Q: What is the target, and what is the starting binder?

A: The target is a cupin from Gammaproteobacteria, possibly one domain of the full protein. The binder is a helical minibinder of 67 residues. All structures and outcomes here are computed, not measured.

Q: These are the sequences.

Target: MSKITVPSVTSDGNNPSYFSEKVIELEGTPERMLSAQQQAENFRLRTSEPGYFSDWHTAGDPTLLVVLSGVVEIELRDSSKKVFSKGHMFVAEDYMDEETVTDEQHGHRARVLGFEPLHVLHLKLSVRT

Starting binder: SSPADIVVEFIVSVAAIEQEPEPFAFLADYTEKELKMVLDALIKQHGDNPDVQFVIEYLRMLIKEKQ

In silico complex, binder last:
């Protein structure tokens, strides 16, 4: 049994955003191990310059972010932080219910660290209704 | 703030909470010049802070490896 652990920023809509993990099981032979197929909505490529800062927000729709180059810092409301760099990925899936418009316990901040631009694949996994 | 100052801010905030090396592994991808800029800024701004001493040593090791 083989697996990949993918970091996540998640919430249940009512509680604060928090760091977690998604475990993806792989099956097959040592030469060809695959996860189950997963549907996705769309993707986009993103470039952000060094020092770019995105203040408190939620992902909204669950999105897989794959860092192609550069470094991004994700900060939560409790001041905990994680960085993701080239070759790493994470799922951003935190959200707020529409009726929680001023909840300062939700969301994350994002900042490009270091000296090179951030290049990321944004893969939207699904659309929340 | 400069790129080096932003990295220093991250180092200090994380090192105050935990003494694990994993959050700082991304520094290994920086060039020698970039590592020196971060190290110089970290020492100038926080050289006496015991929380960051292990990151200072890690930066020195990375710089030596690039030479």
């Amino acid at each position: 049994m083989s697996k990949i652990t993918v970091p996540s920023v998640t919430s249940d809509g009512n509680n604060p955003s928090y760091f977690s993990e998604k475990v993806i099981e792989l099956e097959g032979t040592p030469e060809r191990m695959l996860s189950a197929q997963q549907q996705a909505e769309n993707f986009r490529l993103r470039t952000s310059e060094p020092g770019y800062f995105s203040d408190w927000h939620t992902a909204g729709d669950p999105t897989l972010l794959v860092v192609l180059s550069g470094v991004v810092e994700i900060e939560l409301r409790d001041s905990s932080k994680k960085v993701f760099s080239k070759g790493h990925m994470f799922v951003a899936e935190d959200y707020m219910d529409e009726e929680t418009v001023t909840d300062e316990q939700h969301g994350h901040r994002a900042r490009v660290l270091g000296f090179e631009p951030l290049h990321v694949l944004h893969l939207k996994l699904s659309v929340r209704t | 703030s400069s790129p080096a100052d932003i990295v220093v801010e991250f180092i200090v905030s994380v090192a105050a909470i935990e003494q694990e090396p994993e959050p700082f592994a991304f520094l290994a991808d920086y060039t020698e010049k970039e590592l020196k800029m971060v190290l110089d800024a970290l020492i100038k701004q926080h050289g006496d802070n015991p929380d960051v001493q292990f990151v200072i040593e890690y930066l020195r090791m990375l710089i030596k490896e690039k030479q």

Where is the site?

A: It spans target strand residues including Val71, Glu73, Lys81, Val83, Ser85 and Arg111, and loop residues Asp78 and Leu113 through Glu116. The starting binder has no reliably predicted placement on the target.

Q: What comes of mutating the binder's phenylalanine 10 to arginine, in helix 1, and tyrosine 30 to threonine, in a loop?

A: This variant is inferior to the start by the score. It removes aromatic rings at both positions, but neither design docks convincingly, so contacts cannot explain the difference.

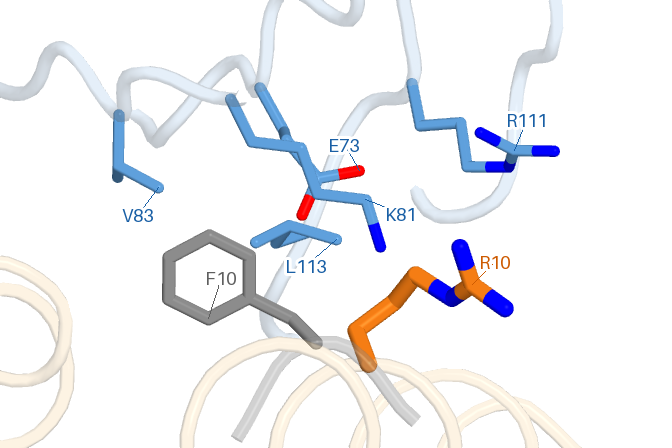
Phenylalanine 10 to arginine, with the old side chain gray, the new one orange, and target residues including Glu73, Lys81 and Val83 blue. Dashes in these pictures mark polar contacts in a single prediction; the discussion ignores those that don't recur across predictions.

Q: What about phenylalanine 26 to tryptophan and aspartate 29 to tyrosine, in helix 2?

A: Predicted affinity falls. The larger aromatic side chains bring no definite binding mode, and the starting sequence remains the best design so far.

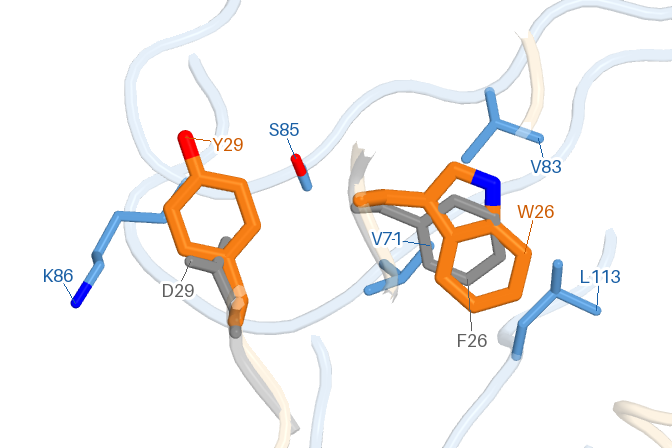
Phenylalanine 26 to tryptophan and aspartate 29 to tyrosine, with target Val71, Val83 and Ser85.

Q: And isoleucine 6 to alanine, in helix 1, with glutamate 34 to glutamine, in helix 3?

A: The pair is predicted to stabilize the complex, and both mutations carry forward. A defined interface appears, where the backbone of binder Ala6 hydrogen bonds to target Arg111 and binder Gln34 rests against target Phe115. Less bulk at 6 or less charge at 34 might help, but this variant cannot separate them.

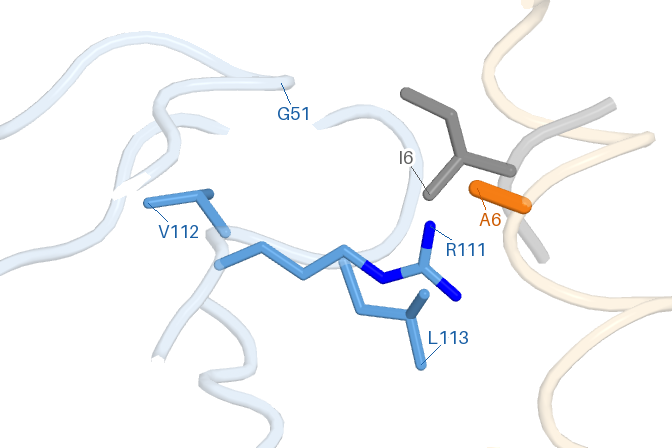
Isoleucine 6 to alanine, with target Gly51, Arg111, Val112 and Leu113.

Q: From there, what does phenylalanine 26 to arginine do?

A: Predicted affinity falls sharply. Binder Phe26 lies against target Val71, Val83 and Leu113, and with arginine the placement becomes uncertain. That hydrophobic patch probably offers little to compensate for burying a charge.

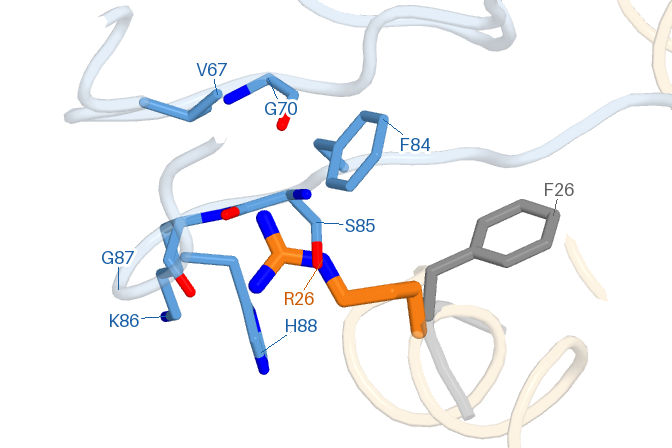
Phenylalanine 26 to arginine, laid onto the earlier design's pose, with target Val67, Gly70, Phe84 and Ser85.

Q: And phenylalanine 26 to tyrosine?

A: It too is far inferior by the score. Adding only a hydroxyl leaves the binder without a reliable position. The same target patch seems intolerant of a polar tip or extra length, so Phe26 stays.

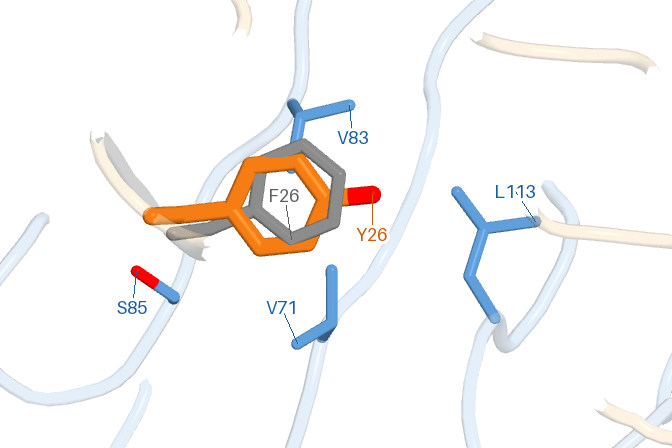
Phenylalanine 26 to tyrosine, with target Val71, Val83, Ser85 and Leu113.

Q: How does glutamate 9 to isoleucine, in helix 1, fare?

A: It is predicted to weaken binding. Binder Glu9 forms a salt bridge with target Arg111, which isoleucine cannot do. Losing that attraction may be why the docking becomes doubtful.

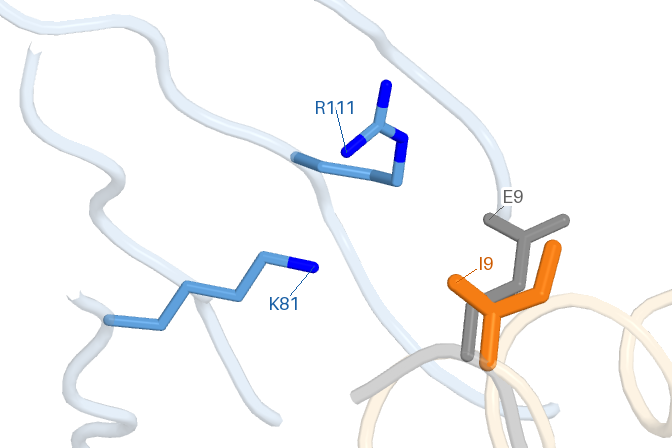
Glutamate 9 to isoleucine, with target Lys81 and Arg111.

Q: What about phenylalanine 10 to tryptophan with valine 14 to threonine, both in helix 1?

A: Predicted affinity falls. Binder Phe10 nestles among target Glu73, Lys81, Val83 and Leu113, while binder Val14 only grazes Lys81. The variant has no dependable placement. Tryptophan may be too bulky, though threonine could share the blame.

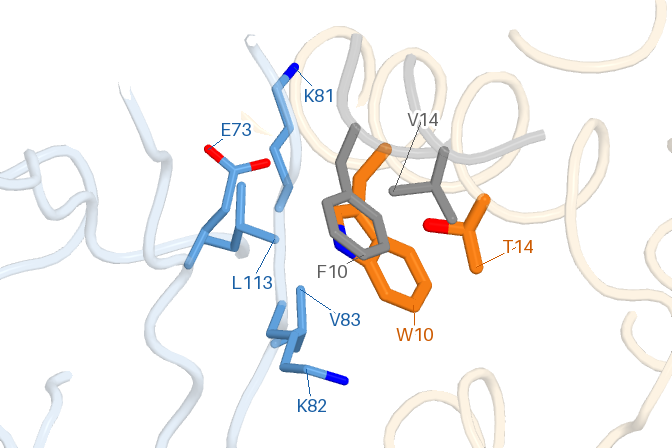
Phenylalanine 10 to tryptophan and valine 14 to threonine, with target Glu73, Lys81, Val83 and Leu113.

Q: And glutamine 34 to glutamate with methionine 37 to glutamate, in helix 3?

A: Together they are predicted to destabilize the complex. Both original side chains lean on target Phe115, and the variant no longer settles clearly. Added negative charge plausibly suits neither that ring nor the target's neighboring Glu116.

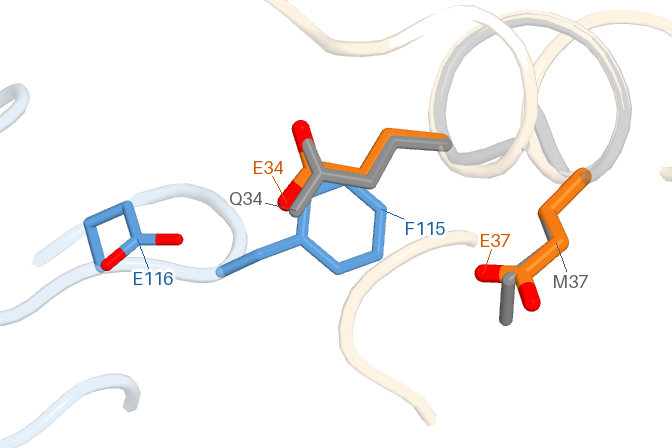
Glutamine 34 to glutamate and methionine 37 to glutamate, laid onto the earlier design's pose, with target Phe115 and Glu116.

Q: What happens with glutamate 9 to lysine?

A: The variant is inferior by the score. Lysine replaces the salt bridge partner of target Arg111 with a like charge, and the placement is again uncertain. Since isoleucine also fares poorly, losing the acid may be explanation enough.

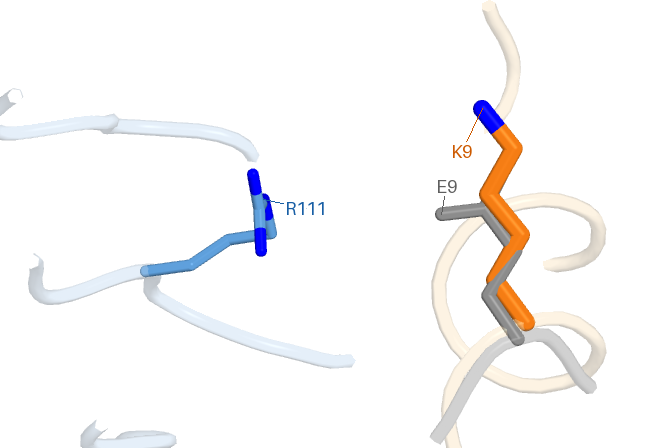
Glutamate 9 to lysine, with target Arg111.

Q: And phenylalanine 10 to tyrosine?

A: Predicted affinity rises, making this the best design so far. Binder Tyr10 keeps the ring's contacts with target Glu73, Lys81, Val83 and Leu113. Those partly charged surroundings may accommodate a hydroxyl, although it shows no hydrogen bond. Elsewhere, binder Gln34 gains one to target Glu116.

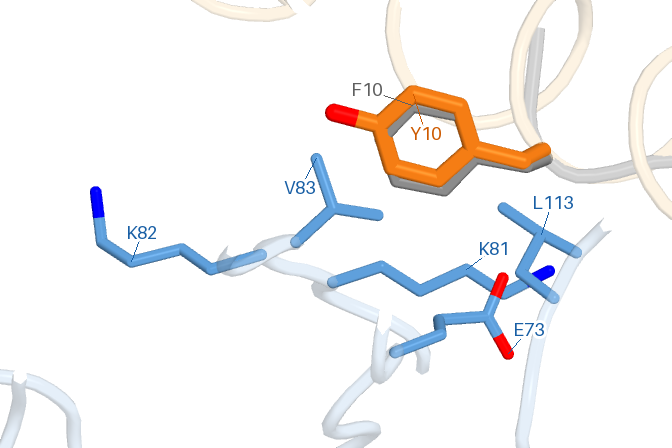
Phenylalanine 10 to tyrosine, with target Glu73, Lys81, Val83 and Leu113.

Q: What does glutamine 34 to glutamate do alone?

A: Predicted affinity is essentially unchanged, and Gln34 stays. Glutamate still touches target Phe115, but trades the hydrogen bond to target Glu116 for a close approach of like charges. That tolerance hints that binder positions 6 and 37 matter more in the earlier pairs, though the background differs.

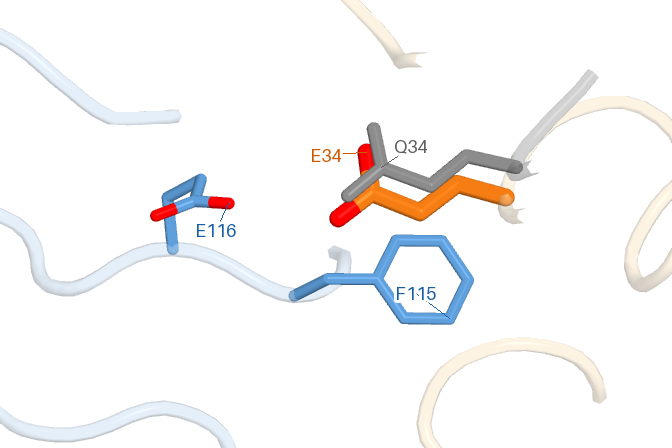
Glutamine 34 to glutamate, with target Phe115 and Glu116.

Q: How about isoleucine 17 to lysine, in helix 1?

A: This is predicted to strengthen binding, and it carries forward. Binder Ile17 makes no consistent contact, whereas Lys17 hydrogen bonds to the backbone of target Asp78. Its long side chain and terminal amine apparently add an anchor at the edge of the site.

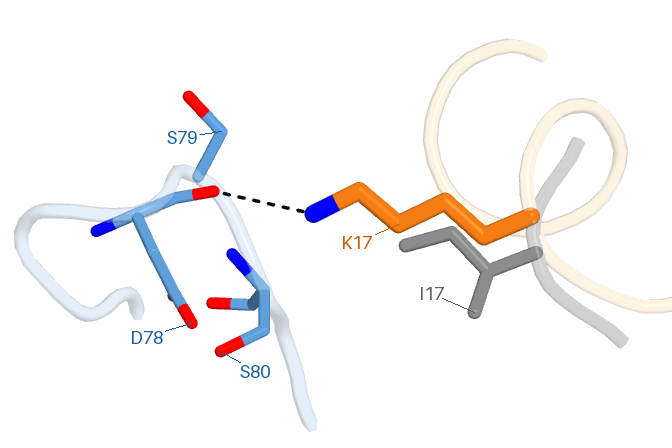
Isoleucine 17 to lysine, with target Asp78, Ser79 and Ser80.

Q: And alanine 4 to valine, near the beginning of helix 1?

A: By the score, it is inferior. Either side chain touches target Phe115, but with valine, binder Met37 loses its contact with that ring. The extra bulk may disturb how the helices gather around it.

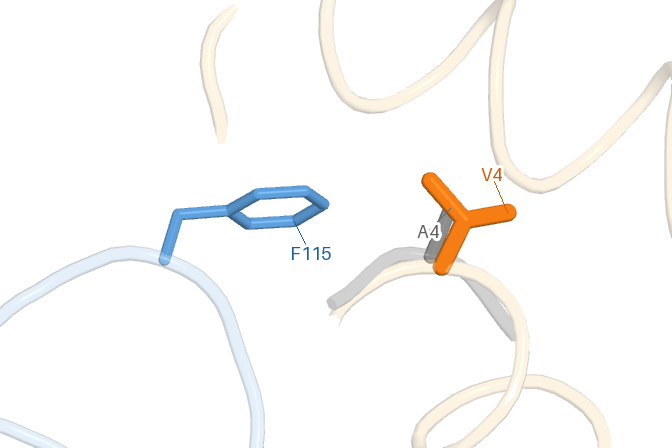
Alanine 4 to valine, with target Phe115.

Q: What of lysine 17 to tryptophan with aspartate 29 to tyrosine?

A: Predicted affinity falls. Binder Trp17 gives up the hydrogen bond to target Asp78 and finds no lasting substitute. Binder Tyr29 lies against target Ser85, which aspartate only brushes. The lost bond is a plausible cause, but tyrosine also appears in an earlier unfavorable pair.

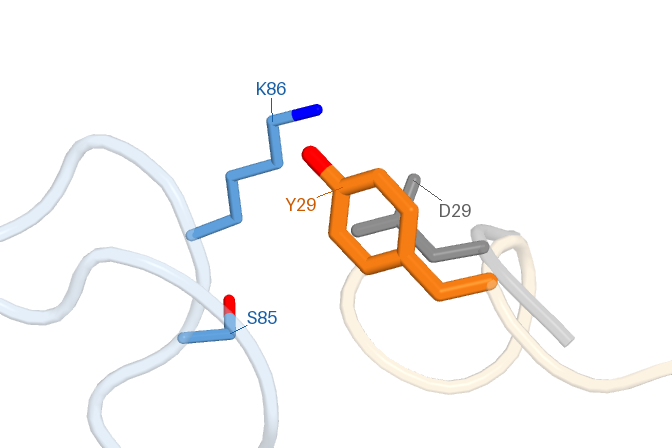
Aspartate 29 to tyrosine, with target Ser85 and Lys86.

Q: And valine 7 to isoleucine, in helix 1?

A: The variant is superior by the score and becomes the best design so far. Binder Val7 scarcely reaches target Leu113 and Gly114, while Ile7 sits against both and extends to Phe115. The added carbon probably fills a gap along this nonpolar loop.

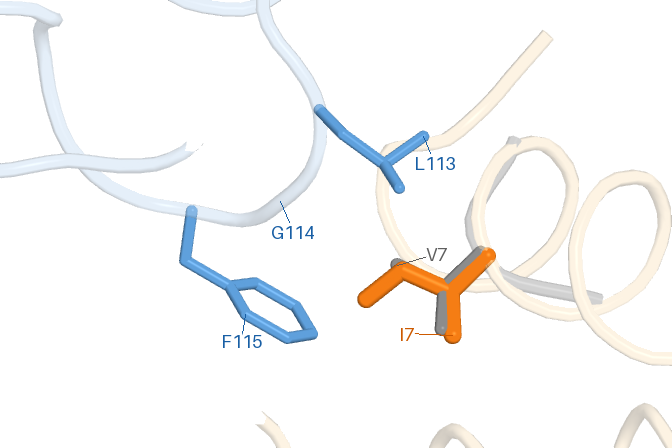
Valine 7 to isoleucine, with target Leu113, Gly114 and Phe115.

Q: What follows from glutamate 9 to leucine with tyrosine 10 to valine?

A: The pair is predicted to weaken binding greatly. It removes both the salt bridge to target Arg111 and the ring spanning target Glu73, Lys81, Val83 and Leu113, leaving no credible docking. Valine is probably too short to cover that surface, but either loss could contribute.

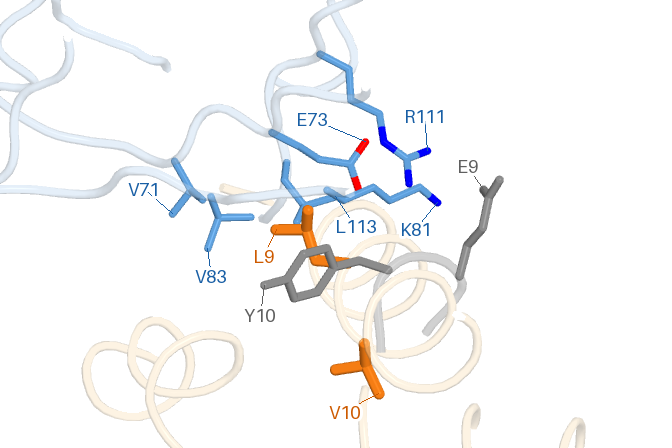
Glutamate 9 to leucine and tyrosine 10 to valine, laid onto the earlier design's pose, with target Glu73, Lys81, Val83 and Arg111.

Q: And alanine 4 to aspartate with tyrosine 10 to tryptophan?

A: Predicted affinity falls steeply. Aspartate puts a charge where binder Ala4 now lightly touches target Phe115, and tryptophan enlarges the ring beside target Lys81 and Val83. The placement becomes unreliable. Both variants with Trp10 fare poorly, which suggests crowding, though neither isolates it.

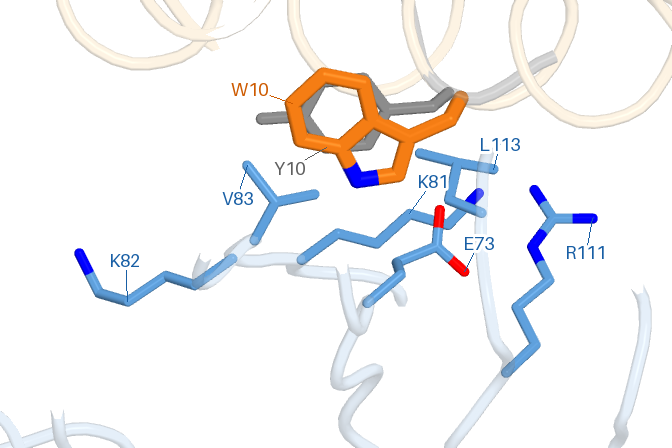
Tyrosine 10 to tryptophan, laid onto the earlier design's pose, with target Glu73, Lys81, Val83 and Leu113.

Q: What about alanine 6 to leucine with tyrosine 30 to phenylalanine?

A: They are predicted to stabilize the complex, and both are kept. Binder Leu6 lies along target Arg111, replacing alanine's backbone hydrogen bond with side-chain packing. Binder Phe30 meets target Phe115 as tyrosine does, without the hydroxyl. Better nonpolar contact may outweigh the loss of binder Glu9's salt bridge and of binder Pro3's contact with target Gly114. Neither mutation can take sole credit.

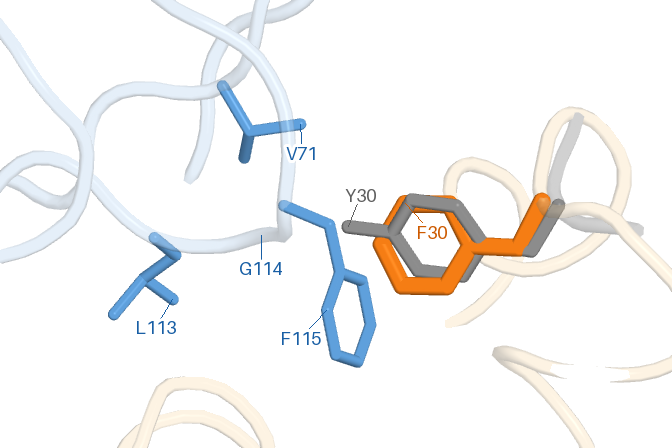
Tyrosine 30 to phenylalanine, with target Val71, Leu113, Gly114 and Phe115.

Q: Which design is best overall?

A: That last variant is far superior to the start by the score, with a confidently predicted interface. It carries Leu6, Ile7, Tyr10, Lys17, Phe30 and Gln34.

Final binder: SSPADLIVEYIVSVAAKEQEPEPFAFLADFTEKQLKMVLDALIKQHGDNPDVQFVIEYLRMLIKEKQ

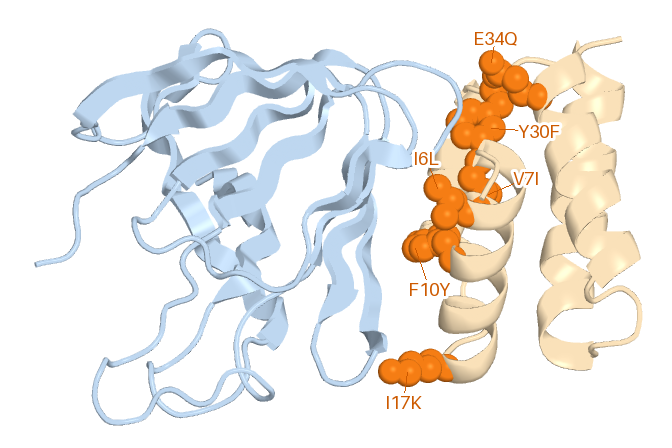
The final complex, with the target pale blue, the binder pale orange, and side chains that differ from the start as orange spheres.

Q: What does this target want from a binder?

A: The predictions favor a largely nonpolar cradle for target Phe115, formed by binder Pro3, Ile7, Phe30, Gln34, Met37 and Val38. Nearby, position 4 does best as a small alanine, while 34 accepts glutamine or glutamate.

They also favor distinct rings over the target's strands: binder Phe26 on hydrophobic Val71 and Val83, and binder Tyr10 on the mixed surface of Glu73, Lys81, Val83 and Leu113. At the edges, binder Leu6 lies on target Arg111, Ser13 meets target Lys81, and Lys17 donates a hydrogen bond to the target's Asp78 backbone. Glutamate is preferred at binder position 9, although the final design does without its salt bridge.

The clearest things to avoid in the binder are arginine or tyrosine at 26, valine at 4, and isoleucine or lysine at 9. Paired mutations more tentatively argue against tryptophan, valine or arginine at 10, tryptophan at 17, and acidic side chains at 4 or 37.